# Mutating a nanobody against a polyketide cyclase

The target, a polyketide cyclase from Streptomycetaceae (possibly one domain of it): MPTLSVIAAIDVPAARIWEAVGDFEDPSAWHPWPVDEHTGDERRLRTPDGTTVRERLVEHDAAGHSYRYRALDGLPLSGRLALESIAGGTMCLVVWSVRFESAPAEQLPLLRELEHAVLRPGLRSLREAFG

The starting nanobody: EVQLVESGGGLVQAGGSLRLSCAASGSIFRILLMGWYRQAPGKQRVVVASISSDGSTDYSNSVKGRFTISRDNAKNTVYLQMNSLKPEDTAVYYCWLYESVFKRYWGQGTQVTVSS

Modelled complex:
Amino acid sequence: MPTLSVIAAIDVPAARIWEAVGDFEDPSAWHPWPVDEHTGDERRLRTPDGTTVRERLVEHDAAGHSYRYRALDGLPLSGRLALESIAGGTMCLVVWSVRFESAPAEQLPLLRELEHAVLRPGLRSLREAFG
Amino acid sequence: EVQLVESGGGLVQAGGSLRLSCAASGSIFRILLMGWYRQAPGKQRVVVASISSDGSTDYSNSVKGRFTISRDNAKNTVYLQMNSLKPEDTAVYYCWLYESVFKRYWGQGTQVTVSS
Repeated sequence: MPTLSVIAAIDVPAARIWEAVGDFEDPSAWHPWPVDEHTGDERRLRTPDGTTVRERLVEHDAAGHSYRYRALDGLPLSGRLALESIAGGTMCLVVWSVRFESAPAEQLPLLRELEHAVLRPGLRSLREAFG
Repeated sequence: EVQLVESGGGLVQAGGSLRLSCAASGSIFRILLMGWYRQAPGKQRVVVASISSDGSTDYSNSVKGRFTISRDNAKNTVYLQMNSLKPEDTAVYYCWLYESVFKRYWGQGTQVTVSS
């Protein structure tokens, strides 16, 4: 099943980025959708059309600087955020990926919308926060 | 709440044409993606065509070159122009609309029957 990934290079070590993004429950500093509420393993995000999207943490690897999550409502969407150290540890690649676990036939246009409305703006905001 | 109403189905001889319409009414924040599925008797629903908010279109291989999807944003209406119809195009055609990735609506469907 297709996975859509967006990548951004940021001129700081992965550990510095992880301090900002490693808390799955509250991505409000960089995610384009406002956070309505959160607990340790769930977050509620509000889309521009007023829909609430609940997402739950599935795996969290602090040592490896990654986590995976899934949407609890609607289409079975899952995501992954991962950091990779590059340039001898002076830079970080931020990789944000999404896919459908049970894909609708029209999945490709939906993934492209998530790329343009969520993934790219989110990584842009993160890059600007560290740039 | 959004409602979808299909029209334009019917009986047509092979080689003929039909134009399906799907009008969206109600409180619509935006139209992200609209399109058509079809379901032939005893078969699964399959994508026929879709059109995105930026006007980009996508078609199944079985209809490329014969079907054209378009939209009229002022009327919140999507159209499916079906040319060179074949008996294997016989199906119920369903309109659908995504207001967002997480918010979608379906129509009731309209029957298209292509006789040989």

The target site includes a helical stretch from P109 to A117, the preceding loop bearing E106, and a turn from T47 to T51. It mixes acidic residues with hydrophobic ones such as L75, L110 and L114.

Every structure and binding effect described here is computed, not measured. Numbering runs sequentially along each chain, without an antibody scheme. Each candidate mutates the template, the best nanobody so far.

## Candidate 1

Is it true that L32F+E99N+V101A would leave predicted binding unaffected?

Result: No, it would rise greatly. In CDR3, E99 puts a negative charge beside target D49; N99 replaces that likely repulsion with a hydrogen bond. In CDR1, F32 keeps contact with target E113 and reaches A117. Position 101 leaves target E113 and L114 for T47.

The pose shifts: binder S53 gains hydrogen bonds to target E113, binder D58 forms a salt bridge with target R112, and binder F102 leaves target V53 and L77. No single mutation can be credited, and all three enter the template.

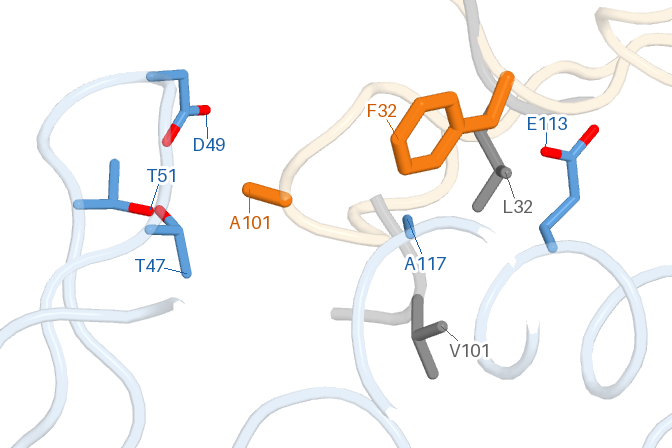
V101A and L32F near target T47, D49, E113 and A117 (blue), with old side chains gray, new ones orange, and the old binder overlaid on the new pose. Throughout, dashed lines are the polar contacts of just the one model drawn; the description keeps to bonds found in a majority of the models.

## Candidate 2

Does S50A+S53L+Y98F represent a predicted improvement in binding?

Result: No, a large regression, with no reliable pose. The mutations remove hydroxyls from S53 and Y98, which hydrogen-bond to target E113 and E106 respectively. Either loss could matter.

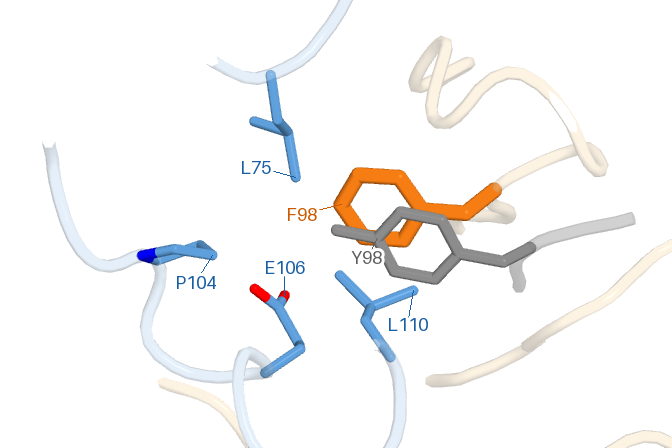
Y98F beside target L75, E106 and L110.

## Candidate 3

Is L33Q+Y98W+K103L predicted to bind more tightly than the template?

Result: No, far more weakly, and its placement is uncertain. L33 and Y98 both rest against target E106 and L110, where polar glutamine or bulky tryptophan may fit poorly. K103 only grazes target T51.

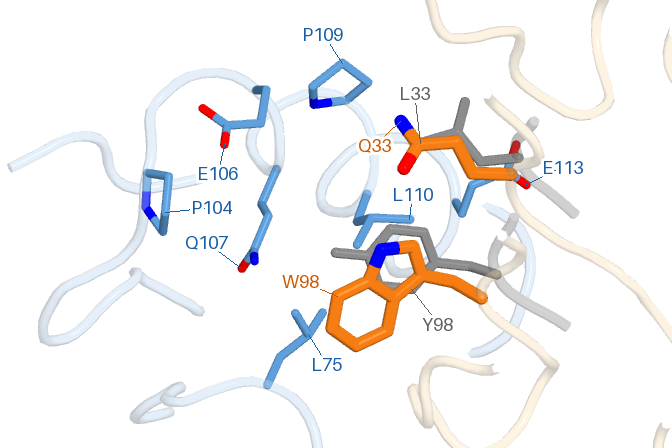
Y98W and L33Q among target L75, E106, P109 and L110.

## Candidate 4

With L33Y+F102S+R104E, is modelled binding tightened or loosened?

Result: Greatly loosened, without a dependable pose. R104E turns a salt-bridge partner of target E106 into a like charge. F102S removes a ring nestled against target W33, L75, L110 and L114, while L33Y adds bulk. Any of these could hurt.

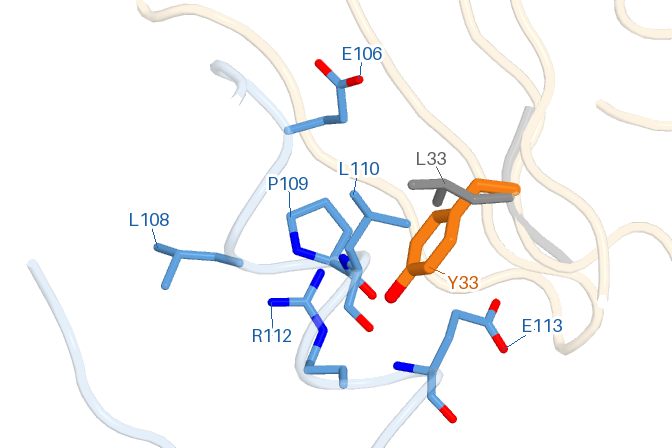
L33Y, overlaid on the template's pose, near target E106, P109 and L110.

## Candidate 5

Would F29N+F32H+F102Y leave predicted binding unaffected?

Result: No, it would drop sharply, leaving the pose unresolved. F29 lies against target P48, F32 against target A117, and F102 against target leucines. Making all three more polar plausibly weakens hydrophobic packing.

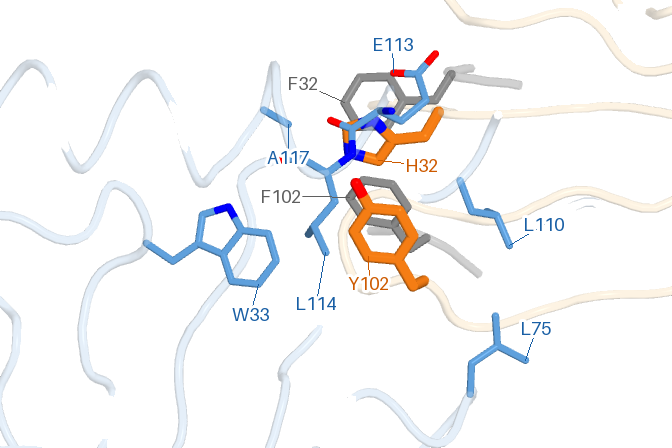
F102Y and F32H with target W33, L75, L114 and A117.

## Candidate 6

Does R30S improve predicted binding?

Result: No; it is about the same, and the template stays. R30 has no stable target partner, whereas serine meets target P48. Binder S100 gains hydrogen bonds to target T47 and D49, but binder A101 and F102 lose some packing, perhaps offsetting the gains.

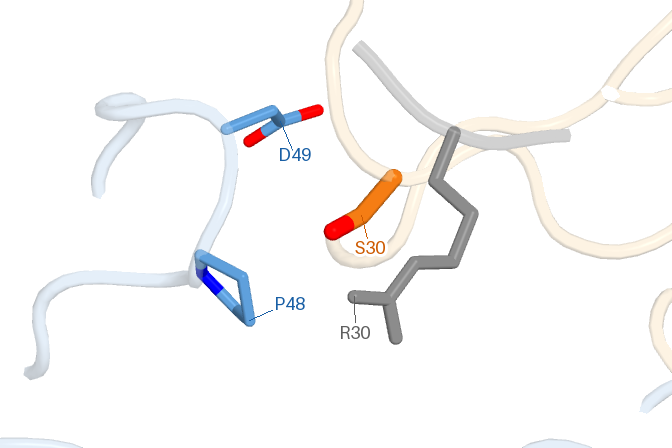
R30S beside target P48 and D49.

## Candidate 7

Is F29K+S53H+A101N expected to bind more tightly than the template?

Result: No, much more weakly. N101 adds a hydrogen bond to target T51, but position 29 loses target P48, and H53 lacks serine's hydrogen bonds to target E113. The losses seem to outweigh the gain.

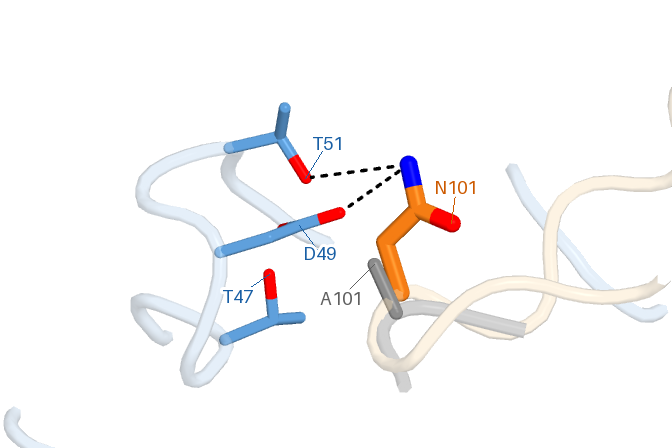
A101N near target T47, D49 and T51.

## Candidate 8

With Y98S, is predicted binding tightened or loosened?

Result: Loosened severely, with no trustworthy pose. The tyrosine lies against target L75 and L110 while hydrogen-bonding to E106. Serine also has a hydroxyl, but presumably lacks the reach and surface for either job.

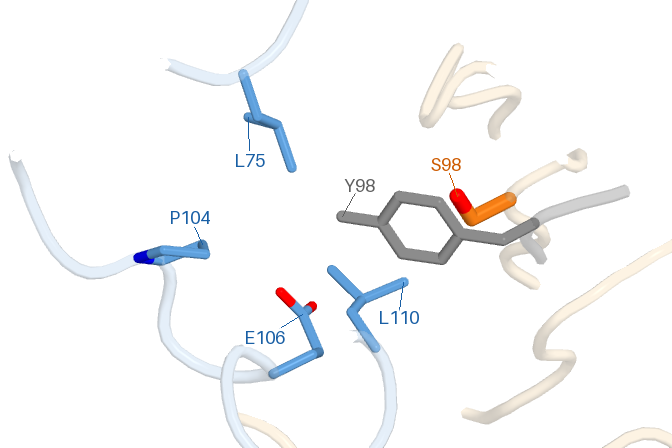
Y98S facing target L75, E106 and L110.

## Candidate 9

Is it true that L33F would leave computed binding unaffected?

Result: No, it would fall steeply, and no clear pose emerges. L33 fits against target E106, P109 and L110. Phenylalanine is also hydrophobic, so size or shape is the likely problem.

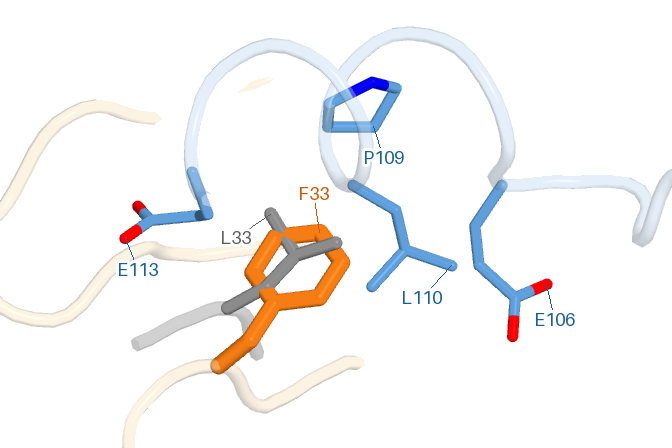
L33F beside target E106, P109 and L110.

## Candidate 10

Does S52Q+Y98H+S100L represent a predicted improvement?

Result: No, a major regression, with uncertain placement. Both serines touch the target lightly, and larger replacements may crowd it. Histidine probably cannot reproduce Y98's reach to target E106.

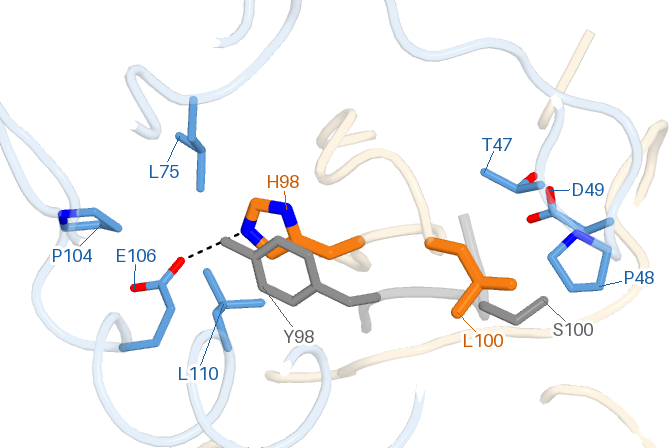
Y98H and S100L with target P48, D49, L75 and E106.

## Candidate 11

Does D58W+Y98N+A101V bind more tightly than the template in the prediction?

Result: No; binding is far weaker and the pose unreliable. D58W removes the charge paired with target R112, Y98N removes the ring, and A101V adds bulk near target T47. Given Y98S, the missing ring may be explanation enough.

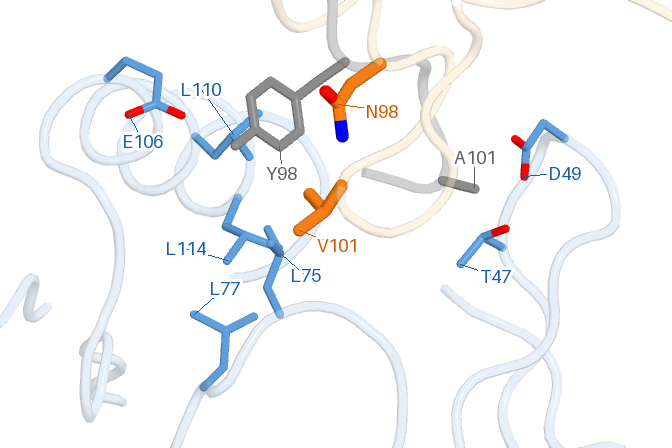
Y98N and A101V among target T47, L75, E106 and L110.

## Candidate 12

With S52R+S53M+Y98H, is modelled binding tightened or loosened?

Result: Much loosened, with no settled pose. Methionine cannot replace S53's side-chain hydrogen bond to target E113, and R52 might repel target R112. Neither effect can be separated from losing Y98.

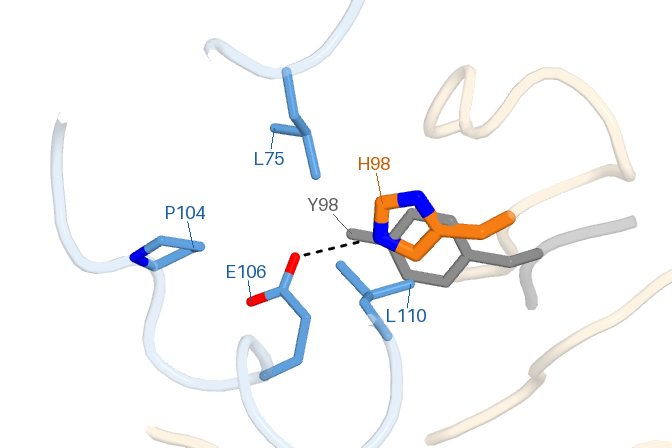
Y98H near target L75, E106 and L110.

## Candidate 13

Would L33S+D58P+K103R leave predicted binding unaffected?

Result: No, it would drop heavily, and the pose is doubtful. Serine offers target P109 and L110 less surface than leucine, and proline cannot form a salt bridge with target R112. Both seem likelier causes than the conservative K103R.

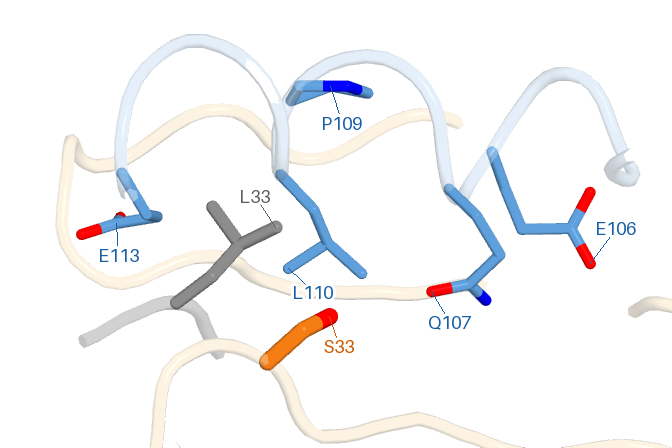
L33S facing target E106, P109 and L110.

## Candidate 14

Is S50K an improvement in predicted binding?

Result: No, a large regression. In CDR2, S50 just brushes target P109, and lysine adds only glancing contact with A105 and E106. The pose shifts, separating binder V47, D58 and N99 from target A105, R112 and D49 respectively, although binder F102 gains packing. The long side chain apparently displaces the nanobody.

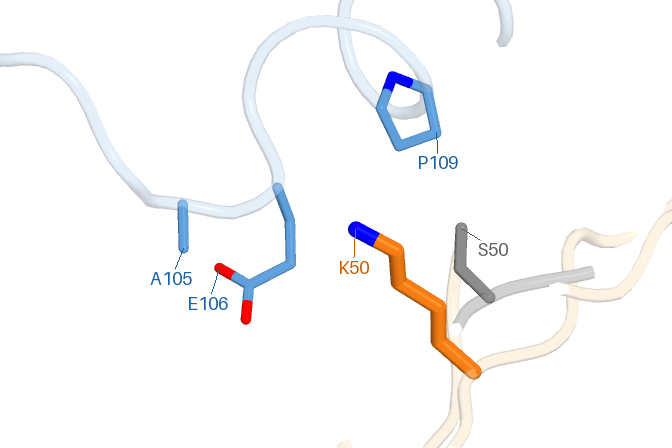
S50K beside target A105, E106 and P109.

## Candidate 15

Is F32R+Y98H+A101Q predicted to bind more tightly than the template?

Result: No, far more weakly, without a credible pose. Arginine might suit nearby target E113, but it replaces a ring resting on that residue and A117. Y98 is lost too, and glutamine may crowd target T47.

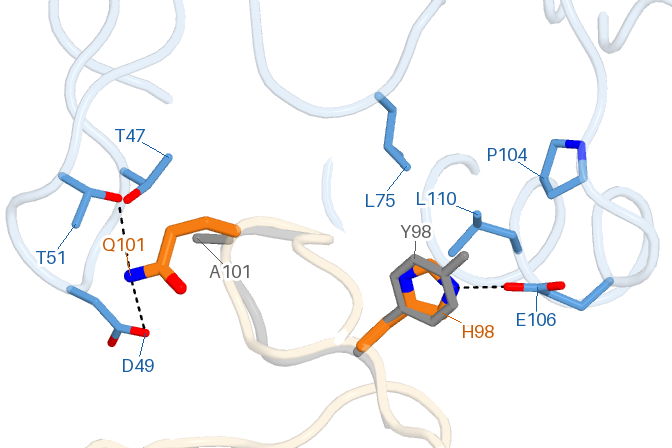
Y98H and A101Q with target T47, T51, L75 and E106.

## Candidate 16

With R30S+S100T+F102L, is predicted binding tightened or loosened?

Result: Tightened, by the look of it. Where binder S100 only skims the surface, T100 hydrogen-bonds to target T47 and D49 and leans on P48. L102 makes narrower contact than phenylalanine, meeting target F100 and L114. Binder L33 gains a backbone hydrogen bond to target E113, while binder A101 leaves target T47.

R30S alone changes little, which suggests that the CDR3 mutations, or the combination, matter. All three enter the template.

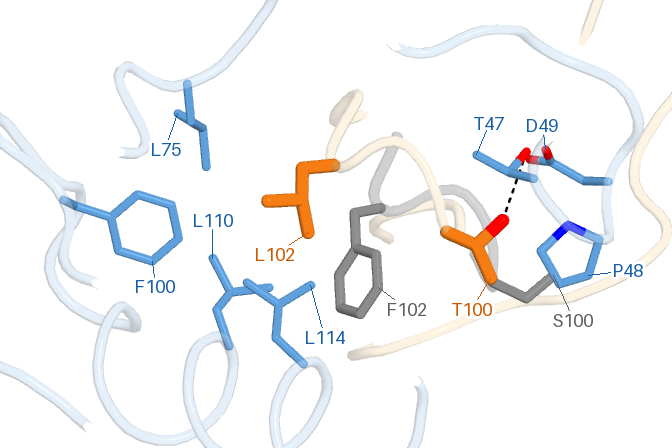
F102L and S100T among target T47, P48, D49, F100 and L114.

## Candidate 17

Is it true that F29R would leave predicted binding unaffected?

Result: No, it would rise. F29 simply rests against target D49; R29 keeps that contact and adds hydrogen bonds involving each residue's backbone. Binder S30 also settles against target P48 and D49, adding a backbone hydrogen bond, though binder T100 loses a bond to target D49.

No salt bridge appears, so hydrogen bonding is a likelier explanation than charge alone. F29R enters the template.

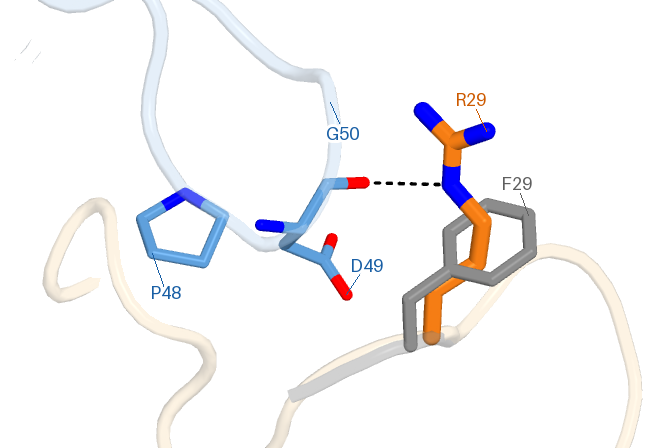
F29R beside target P48, D49 and G50.

## What this target wants

The best design carries F29R+R30S+L32F+E99N+S100T+V101A+F102L. It is predicted to bind far better than the start, with a confidently modelled interface.

Its sequence: EVQLVESGGGLVQAGGSLRLSCAASGSIRSIFLMGWYRQAPGKQRVVVASISSDGSTDYSNSVKGRFTISRDNAKNTVYLQMNSLKPEDTAVYYCWLYNTALKRYWGQGTQVTVSS

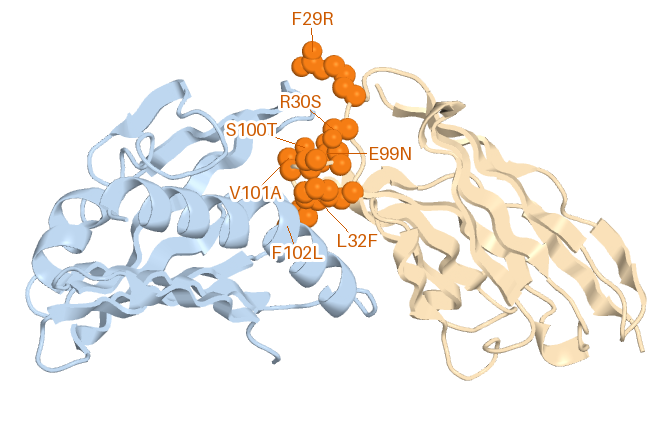
The final complex, with the target pale blue, the binder pale orange and the mutated side chains as orange spheres.

Around target E106 and L110, the predictions favor keeping binder L33 and Y98: a medium aliphatic side chain and a long, hydrogen-bonding aromatic. Every candidate altering either fares much worse, although only L33F and Y98S are tested alone. Binder Y37, W96 and R104 also surround target E106, offering a hydrogen bond, an aromatic surface and a positive charge.

At target E113, the favored binder presents a ring at 32 and a small hydroxyl side chain at 53. At the target's D49 turn, it supplies hydrogen bonds from R29, S30, N99 and T100, with a small A101 alongside. Binder L102 provides hydrophobic contact with target F100 and L114. Most of these preferences rest on combined mutations.

The predictions argue against lysine at binder position 50, a ring at 33 and shrinking Y98, and more tentatively against acidic side chains facing target D49 or E106.